The target is an AHH domain-containing protein from Bacteroides.

Target sequence: MDVFGLRGKESFPSWMKRRKGFERHHIIPYHLKDHPIIVESGININGATNMIFLPRYESNHPTKMTHRHFRIGNEHHSAYDKEIEIELYKLSMQARLEKWSPEMMRQKILQLQHKKRRQLNNRNSYKK

Starting nanobody, numbered sequentially along the chain: QVQLQESGGGLVQAGGSLRLSCTASGRSFSTYLMGWFRQAPGKDREFVAAIKRNGVPIDNAGSVKGRFTISRDNAKNTVYLQMNSLKPEDTAVYYCAAFREYRGSVAPGPPYWGQGTQVTVSS

In silico complex, binder last:
């Protein structure tokens, strides 16, 4: 914890205003912002490619994953975070094997973000 | 430095099983993330399975999911790959690799590699 007790607190970009019935959500979780491959790639954790609105309630968007599935401490949310961590481990090993440039790391992370965005926009596809 | 030695490869019929071992010499085996990789003739080296220093598997490649199991024994400085229900397409040289962990992931820099062990699966 830093001097001000702010380390690890989730932060959202100023350009992404709140929207009624929705919560702002990071595709790659905010707590991974300092993960080595994220840092090396230059991906901004608060960049547009990593941000999505999730409906707060199923009645708002019956086919999208809702924010309640991704609450901190929710078992479903924890499983999603683990899935992302696994993907970053795999990308990191591949990056070392193939000696990826920062630009290649960036492209691979953008591909991961795109895949996850599609999954989050379709509740049924997320079930693996 | 860590040196890695694979063993347990060989010729096996489709449907059979093999267990690969990778033994480390040198310091600090228990501090490495360990992975198995394979390279078939004319193809790039590909990921098979990996395991954290604490013995929790990370994931398996989709092509081997449910058939291969990675494990480790830090007291023996050894990582294992149990390969079941082998198919001809599993034919490859299998390599183990050691990666340094950093901030819950793989540290920058090249991994350490073993020499590889040949696995051949006949139809």
């Amino acid at each position: 914890m830093d001097v001000f007790g702010l380390r690890g607190k989730e932060s959202f970009p100023s350009w992404m205003k709140r929207r009624k019935g929705f919560e702002r959500h990071h595709i790659i979780p905010y707590h991974l912002k300092d993960h080595p491959i994220i840092v090396e790639s230059g991906i901004n954790i608060n960049g547009a490619t990593n941000m999505i609105f999730l409906p707060r309630y199923e009645s708002n968007h019956p086919t999208k994953m809702t924010h309640r599935h991704f609450r901190i401490g929710n078992e479903h949310h924890s499983a999603y975070d683990k899935e992302i961590e696994i993907e970053l481990y795999k990308l990191s090993m591949q990056a070392r094997l193939e000696k990826w440039s920062p630009e290649m790391m960036r492209q691979k992370i953008l591909q991961l973000q795109h895949k996850k965005r599609r999954q989050l926009n379709n509740r049924n596809s997320y079930k693996k | 430095q860590v040196q890695l030695q694979e063993s347990g490869g060989g010729l096996v019929q489709a449907g059979g099983s093999l267990r690969l071992s990778c033994t480390a010499s040198g310091r600090s085996f228990s501090t490495y993330l360990m992975g198995w990789f394979r390279q078939a003739p004319g193809k790039d080296r590909e990921f098979v399975a990996a395991i954290k220093r604490n013995g929790v598997p990370i994931d398996n490649a989709g092509s081997v999911k449910g058939r291969f199991t990675i494990s480790r024994d830090n007291a023996k400085n050894t990582v294992y790959l149990q390969m079941n229900s082998l198919k001809p397409e599993d034919t490859a040289v299998y390599y183990c690799a050691a990666f340094r962990e950093y901030r819950g992931s793989v540290a920058p820099g090249p991994p350490y590699w073993g020499q590889g062990t040949q696995v051949t699966v006949s139809s």

Nothing was measured in the lab, so every structure and outcome here is a computed prediction.

Under the replacement G104->Y, the predicted interaction with the target was essentially unaffected. This CDR3 position hydrogen-bonded to the target's Y89 through its backbone, which a tyrosine could do just as well. The mutant added a backbone bond to the target's H35 while the binder's S105 lost its own bond to that histidine, perhaps an even trade. The starting design remained the current lead.

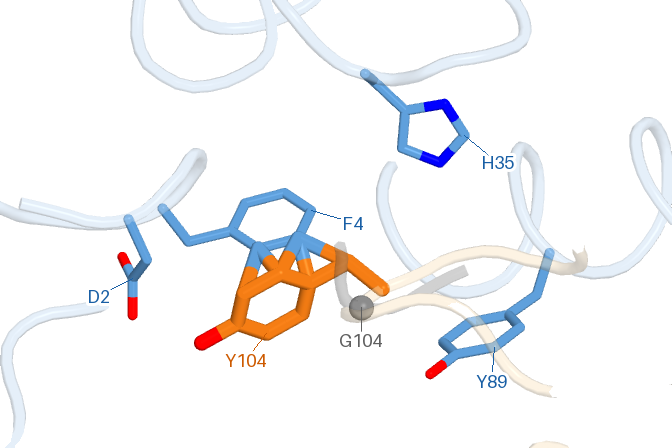
G104->Y near the target's H35 and Y89, with the old side chain in gray, the new one in orange and target residues in blue. Here and below, any dashes link polar atoms that lie close in one sampled model; the discussion ignores those that don't recur across predictions.

Following Y102->I and V106->M in CDR3, the complex was predicted to be far less stable. The tyrosine had rested against the target's P36 and the valine against its S92. The mutant could not be placed on the target reliably, so contacts offered no explanation, and neither replacement could be blamed alone. Both were dropped.

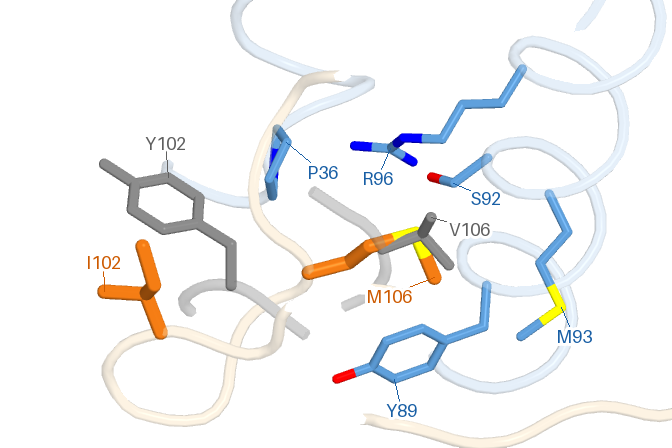
Y102->I and V106->M, with the target's P36, Y89, S92, M93 and R96.

Carrying Y102->Q, the binder formed a modelled interaction that roughly matched that of the current lead, and the lead stayed unchanged. Glutamine gave up the contact with the target's P36 and found no lasting substitute. The aromatic ring therefore seemed dispensable, which cast some suspicion on V106->M in the previous mutant.

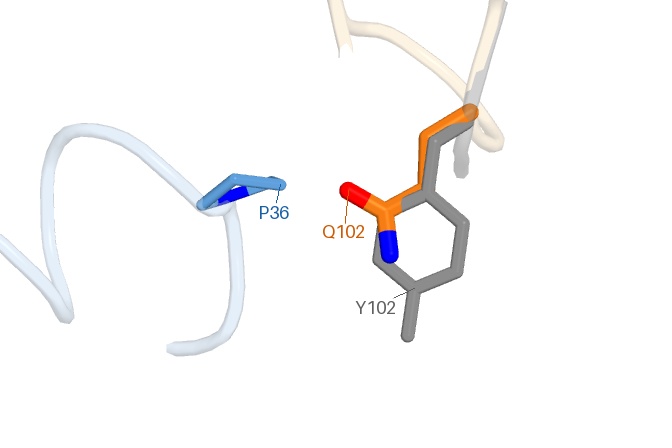
Y102->Q beside the target's P36.

The next mutant combined L33->W in CDR1 with A50->P in CDR2, and its predicted binding was much weaker than that of the current lead. Both original residues had touched the target's M93, and the leucine also met its Y89. No trustworthy complex emerged, and the pair was discarded. Tryptophan may have been too bulky, or proline may have disturbed the strand it sat in.

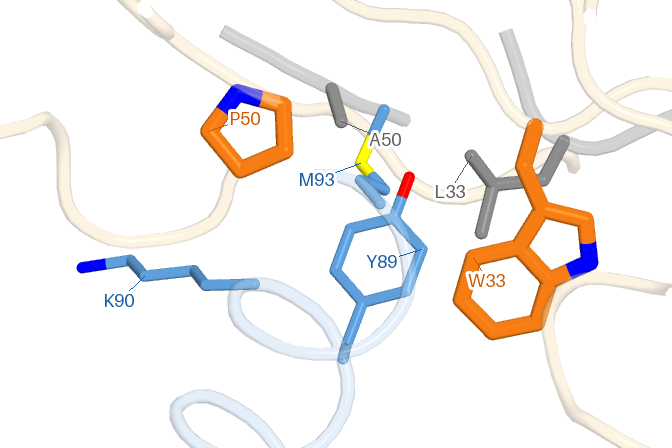
L33->W and A50->P, with the target's Y89, K90 and M93.

Modelled together, P57->I and S105->I appeared to enhance binding. Position 57, in CDR2, made no persistent contact with the target before or after. In CDR3, isoleucine lost the serine's hydrogen bond to the target's H35 but still lay against H35 and P36, whose rings could suit a hydrophobic neighbor. Elsewhere, the binder's framework residue R45 gained a backbone hydrogen bond to the target's Q94 and a salt bridge to its E98, while contacts with its I86 and the bond from binder G104 to target Y89 disappeared. The credit could not be divided, and both replacements went into the new current lead.

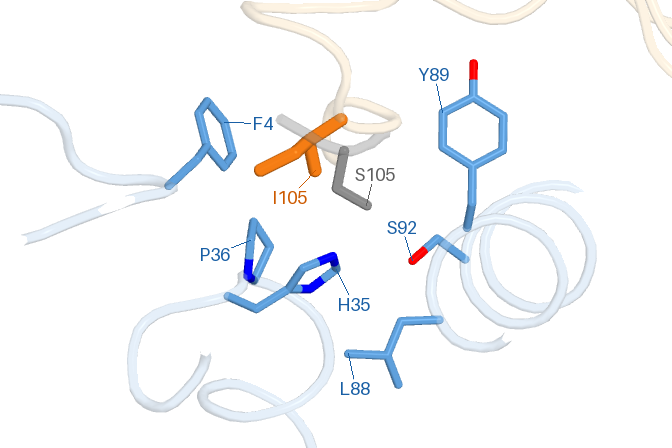
S105->I among the target's H35, P36, L88, Y89 and S92.

A50->L, in CDR2, likely disfavored complex formation, and strongly so. The alanine had sat directly against the target's M93, whereas the leucine mutant had no dependable docked position. Methionine is a natural partner for hydrophobic side chains, but there was probably room here for little more than a methyl group. Alanine stayed.

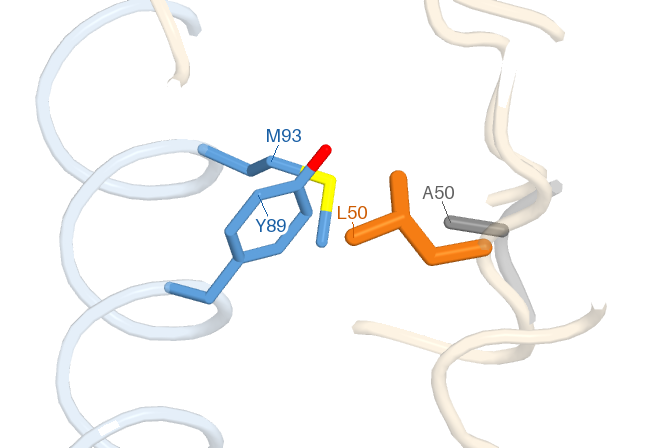
A50->L laid onto the earlier design's pose, with the target's Y89 and M93.

Under L33->Y, the modelled interaction was heavily disfavored. Leucine had fitted against the target's Y89 and M93, and with tyrosine the binding arrangement became uncertain. As with the earlier tryptophan, a broad, rigid ring may have been too much for this part of CDR1. The current lead kept its leucine.

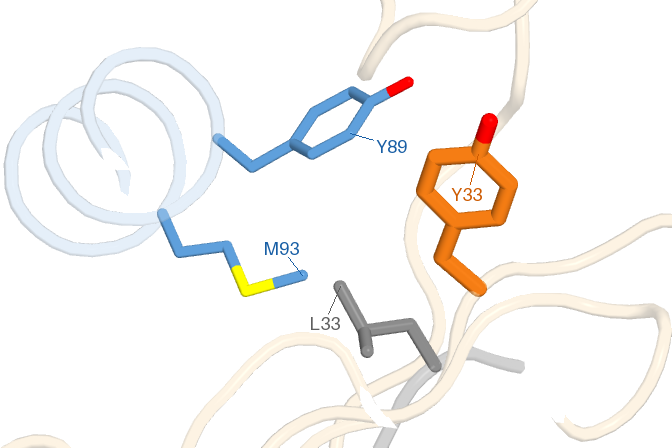
L33->Y facing the target's Y89 and M93.

Following P108->M, the predicted complex was much less stable, and the replacement was rejected. This CDR3 proline had leaned on the target's R96, while methionine touched its E40 instead. The binder also lost the salt bridge from R45 to the target's E98 and a contact between V106 and the target's M93. Proline restricts the backbone, so it may have been holding the loop in a useful shape.

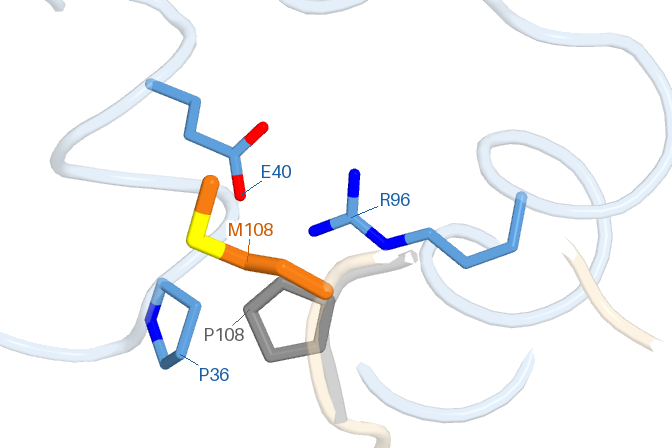
P108->M, with the target's P36, E40 and R96.

Carrying P111->G, the binder was predicted to interact more strongly than the current lead. The CDR3 proline had pressed against the target's R96 and L97; glycine instead made a backbone-to-backbone hydrogen bond with R96. Removing the ring frees an amide NH and makes space, either of which could have helped the main chains meet.

The binder's K52 also gained a hydrogen bond to the target's Y89, its A97 reached the target's L97, and its D59 regained the target's I86. Binder R45 lost both of its polar links and L33 left the target's M93, yet this mutant became the current lead.

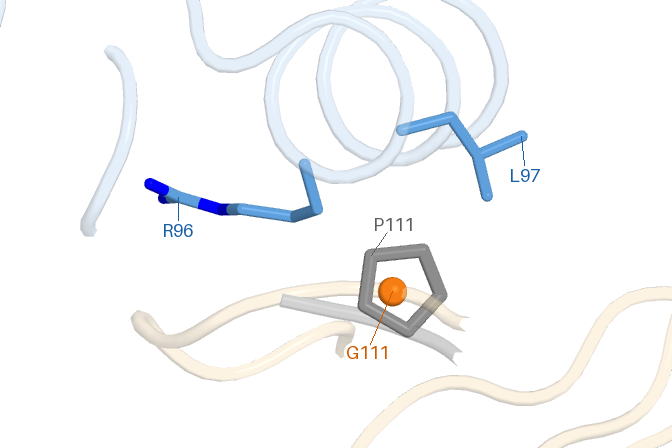
P111->G next to the target's R96 and L97.

With L33->M, computed binding was on par with that of the current lead. Methionine lay against the target's Y89 just as leucine had, although the binder lost contacts with the target's I86 and R96 elsewhere. A flexible side chain of similar volume apparently fitted where aromatic rings had not. It offered no clear gain and was not kept.

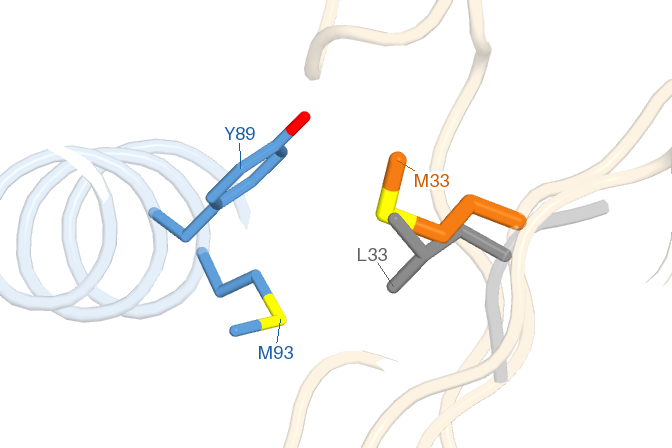
L33->M, with the target's Y89 and M93.

The model of I58->M with G109->Y suggested severely impaired binding. The CDR2 isoleucine had contacted the target's Y89, and the CDR3 glycine had only grazed its R96. Without a credible structure for the complex, the cause stayed open, though putting a large ring in place of glycine was the more drastic change. Neither was retained.

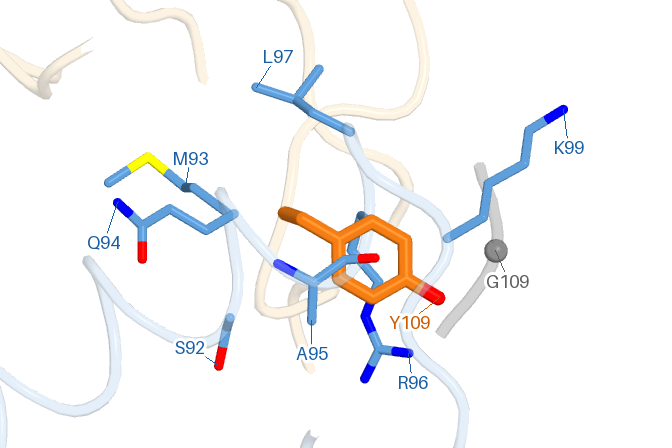
G109->Y laid onto the earlier design's pose, near the target's S92, M93, R96 and L97.

S28->T together with I105->D likely disfavored complex formation. Position 28, in CDR1, had no regular contact with the target in either form. At 105, aspartate kept the contact with the target's P36 but lost the one isoleucine had by then made with its Y89. A charged group between those rings was a plausible cause, though it was not tested alone. The current lead stood.

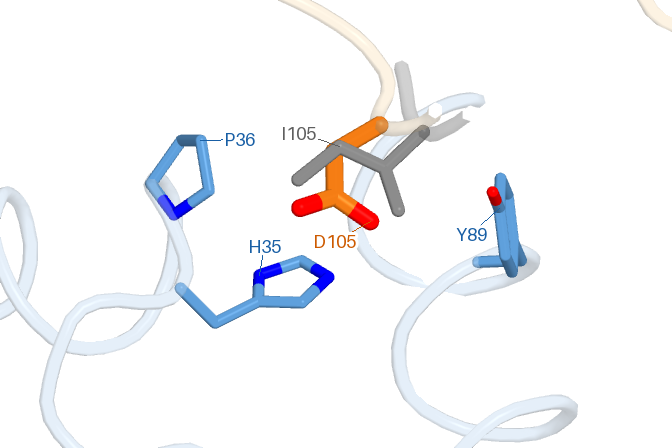
I105->D, with the target's H35, P36 and Y89.

Under P108->Y, the predicted interaction was disfavored. In the current lead, this proline lay on the target's P36; tyrosine moved to its E40, as methionine had. Two quite different side chains had now fallen short, supporting the idea that proline's compact, constrained shape mattered. It was left in place.

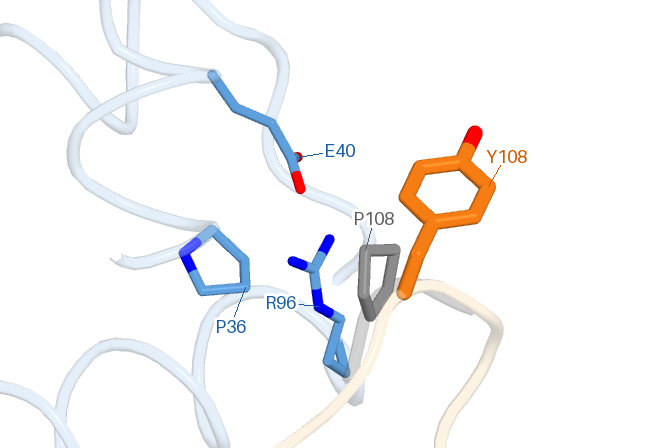
P108->Y near the target's P36, E40 and R96.

Following I105->Y, the modelled complex was about equally stable. Tyrosine preserved the contacts with the target's P36 and Y89 and added its H35, while the binder's D59 slipped off the target's I86. The site seemed to accept either an aliphatic or an aromatic surface, without rewarding extra size. Isoleucine remained in the current lead.

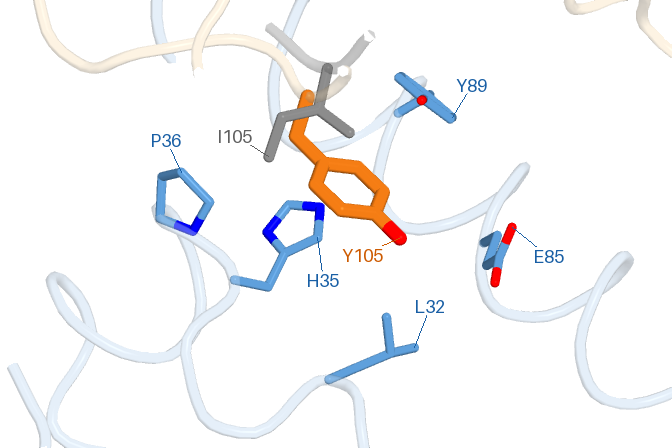
I105->Y among the target's L32, H35, P36, E85 and Y89.

Carrying G111->L, the binder had a far weaker predicted interaction than the current lead. Leucine touched the target's R96 and L97, much as the original proline had, and the backbone bond to R96 vanished. So did the gains at binder K52, D59 and A97 that had come with glycine. Leucine has an amide NH too, so glycine's advantage probably lay in its small size or backbone freedom. Glycine was kept.

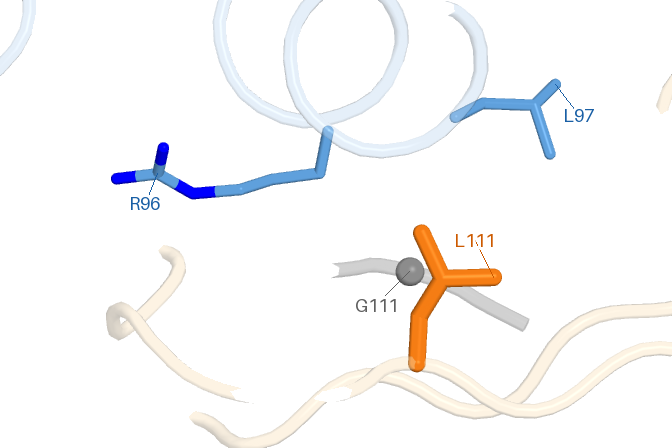
G111->L against the target's R96 and L97.

For the mutant pairing P108->K with G109->I, expected binding was much weaker than that of the current lead. These CDR3 neighbors had touched the target's P36 and brushed its R96, respectively, and no convincing complex formed once they were replaced. Exchanging proline and glycine together may have reshaped the loop, but their effects could not be separated. The pair was set aside.

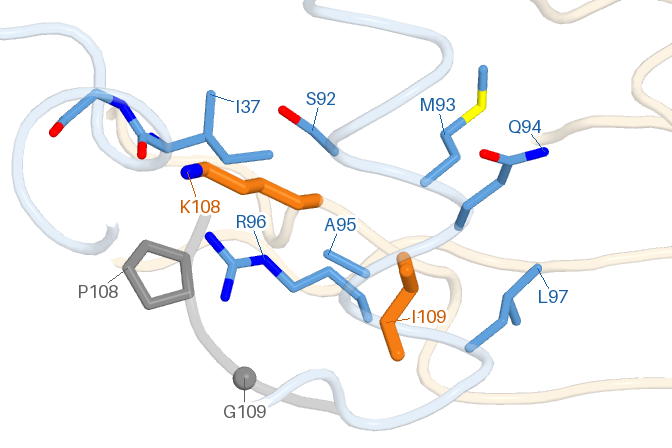
P108->K and G109->I laid onto the earlier design's pose, near the target's I37, I38, M93, R96 and L97.

When L33->V and K52->F were modelled, they appeared to impair binding greatly. Both positions, in CDR1 and CDR2, had engaged the target's Y89. The shorter valine no longer reached it consistently, and phenylalanine exchanged the lysine's hydrogen bond for nonpolar contact. Either loss could have mattered, and neither replacement was carried forward.

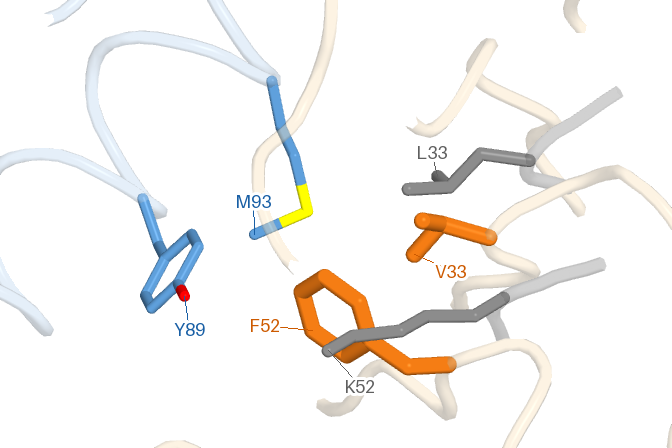
L33->V and K52->F, with the target's Y89 and M93.

G109->R likely disfavored complex formation by a wide margin, leaving the current lead unchanged. The glycine had made only glancing contact with the target's R96, and the arginine mutant could not be docked with confidence. Charge repulsion was possible, but mutants with uncharged tyrosine or isoleucine here had also fared badly, albeit alongside other replacements. A need for glycine's compactness or flexibility would fit all three.

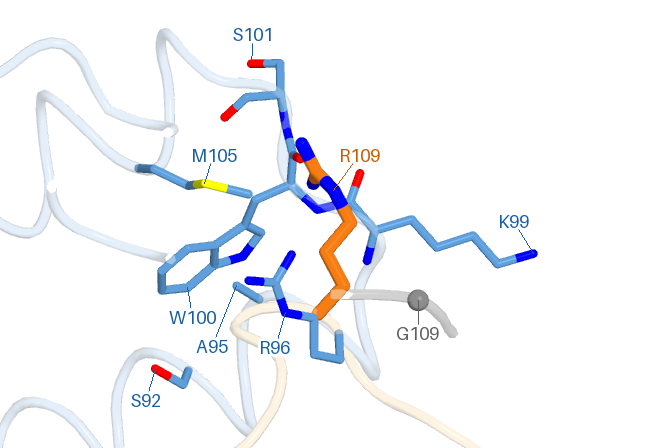
G109->R laid onto the earlier design's pose, near the target's S92, A95, R96, K99 and W100.

The best design overall carried P57->I, S105->I and P111->G. Its predicted binding was far better than that of the starting nanobody, with moderate confidence in the modelled interface.

Final sequence: QVQLQESGGGLVQAGGSLRLSCTASGRSFSTYLMGWFRQAPGKDREFVAAIKRNGVIIDNAGSVKGRFTISRDNAKNTVYLQMNSLKPEDTAVYYCAAFREYRGIVAPGPGYWGQGTQVTVSS

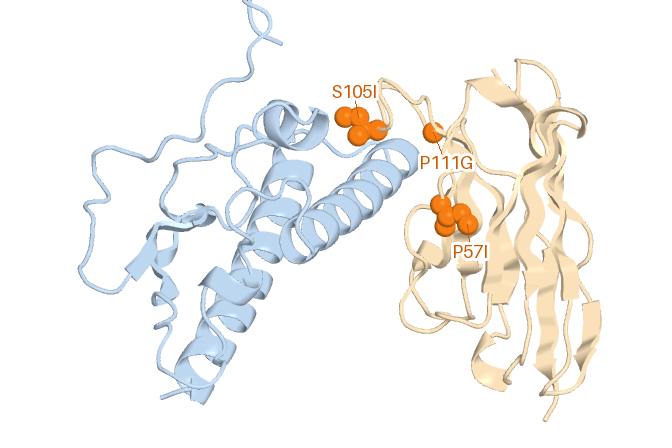
The whole final complex, with the target in pale blue, the binder in pale orange and side chains that differ from the start as orange spheres.

The predictions favor a binder that closely covers the target's helical face at Y89, M93, R96 and L97. The binder's aromatic F37, F47, F99 and W113 lay along that face, although they were never varied. Around the target's Y89 and M93, the preference is for leucine or methionine at binder position 33, a small alanine at 50 and, more tentatively, a hydrogen-bonding lysine at 52. Aromatic rings at 33 and extra bulk at 50 are best avoided.

In CDR3, the predictions favor isoleucine or tyrosine at 105 against the target's P36 and Y89, probably not aspartate, while 102 and 104 look more forgiving. They also favor proline at 108 and glycine at 109 and 111, the latter bringing its backbone up to the target's R96. Larger side chains at these three positions were consistently associated with weaker predicted binding.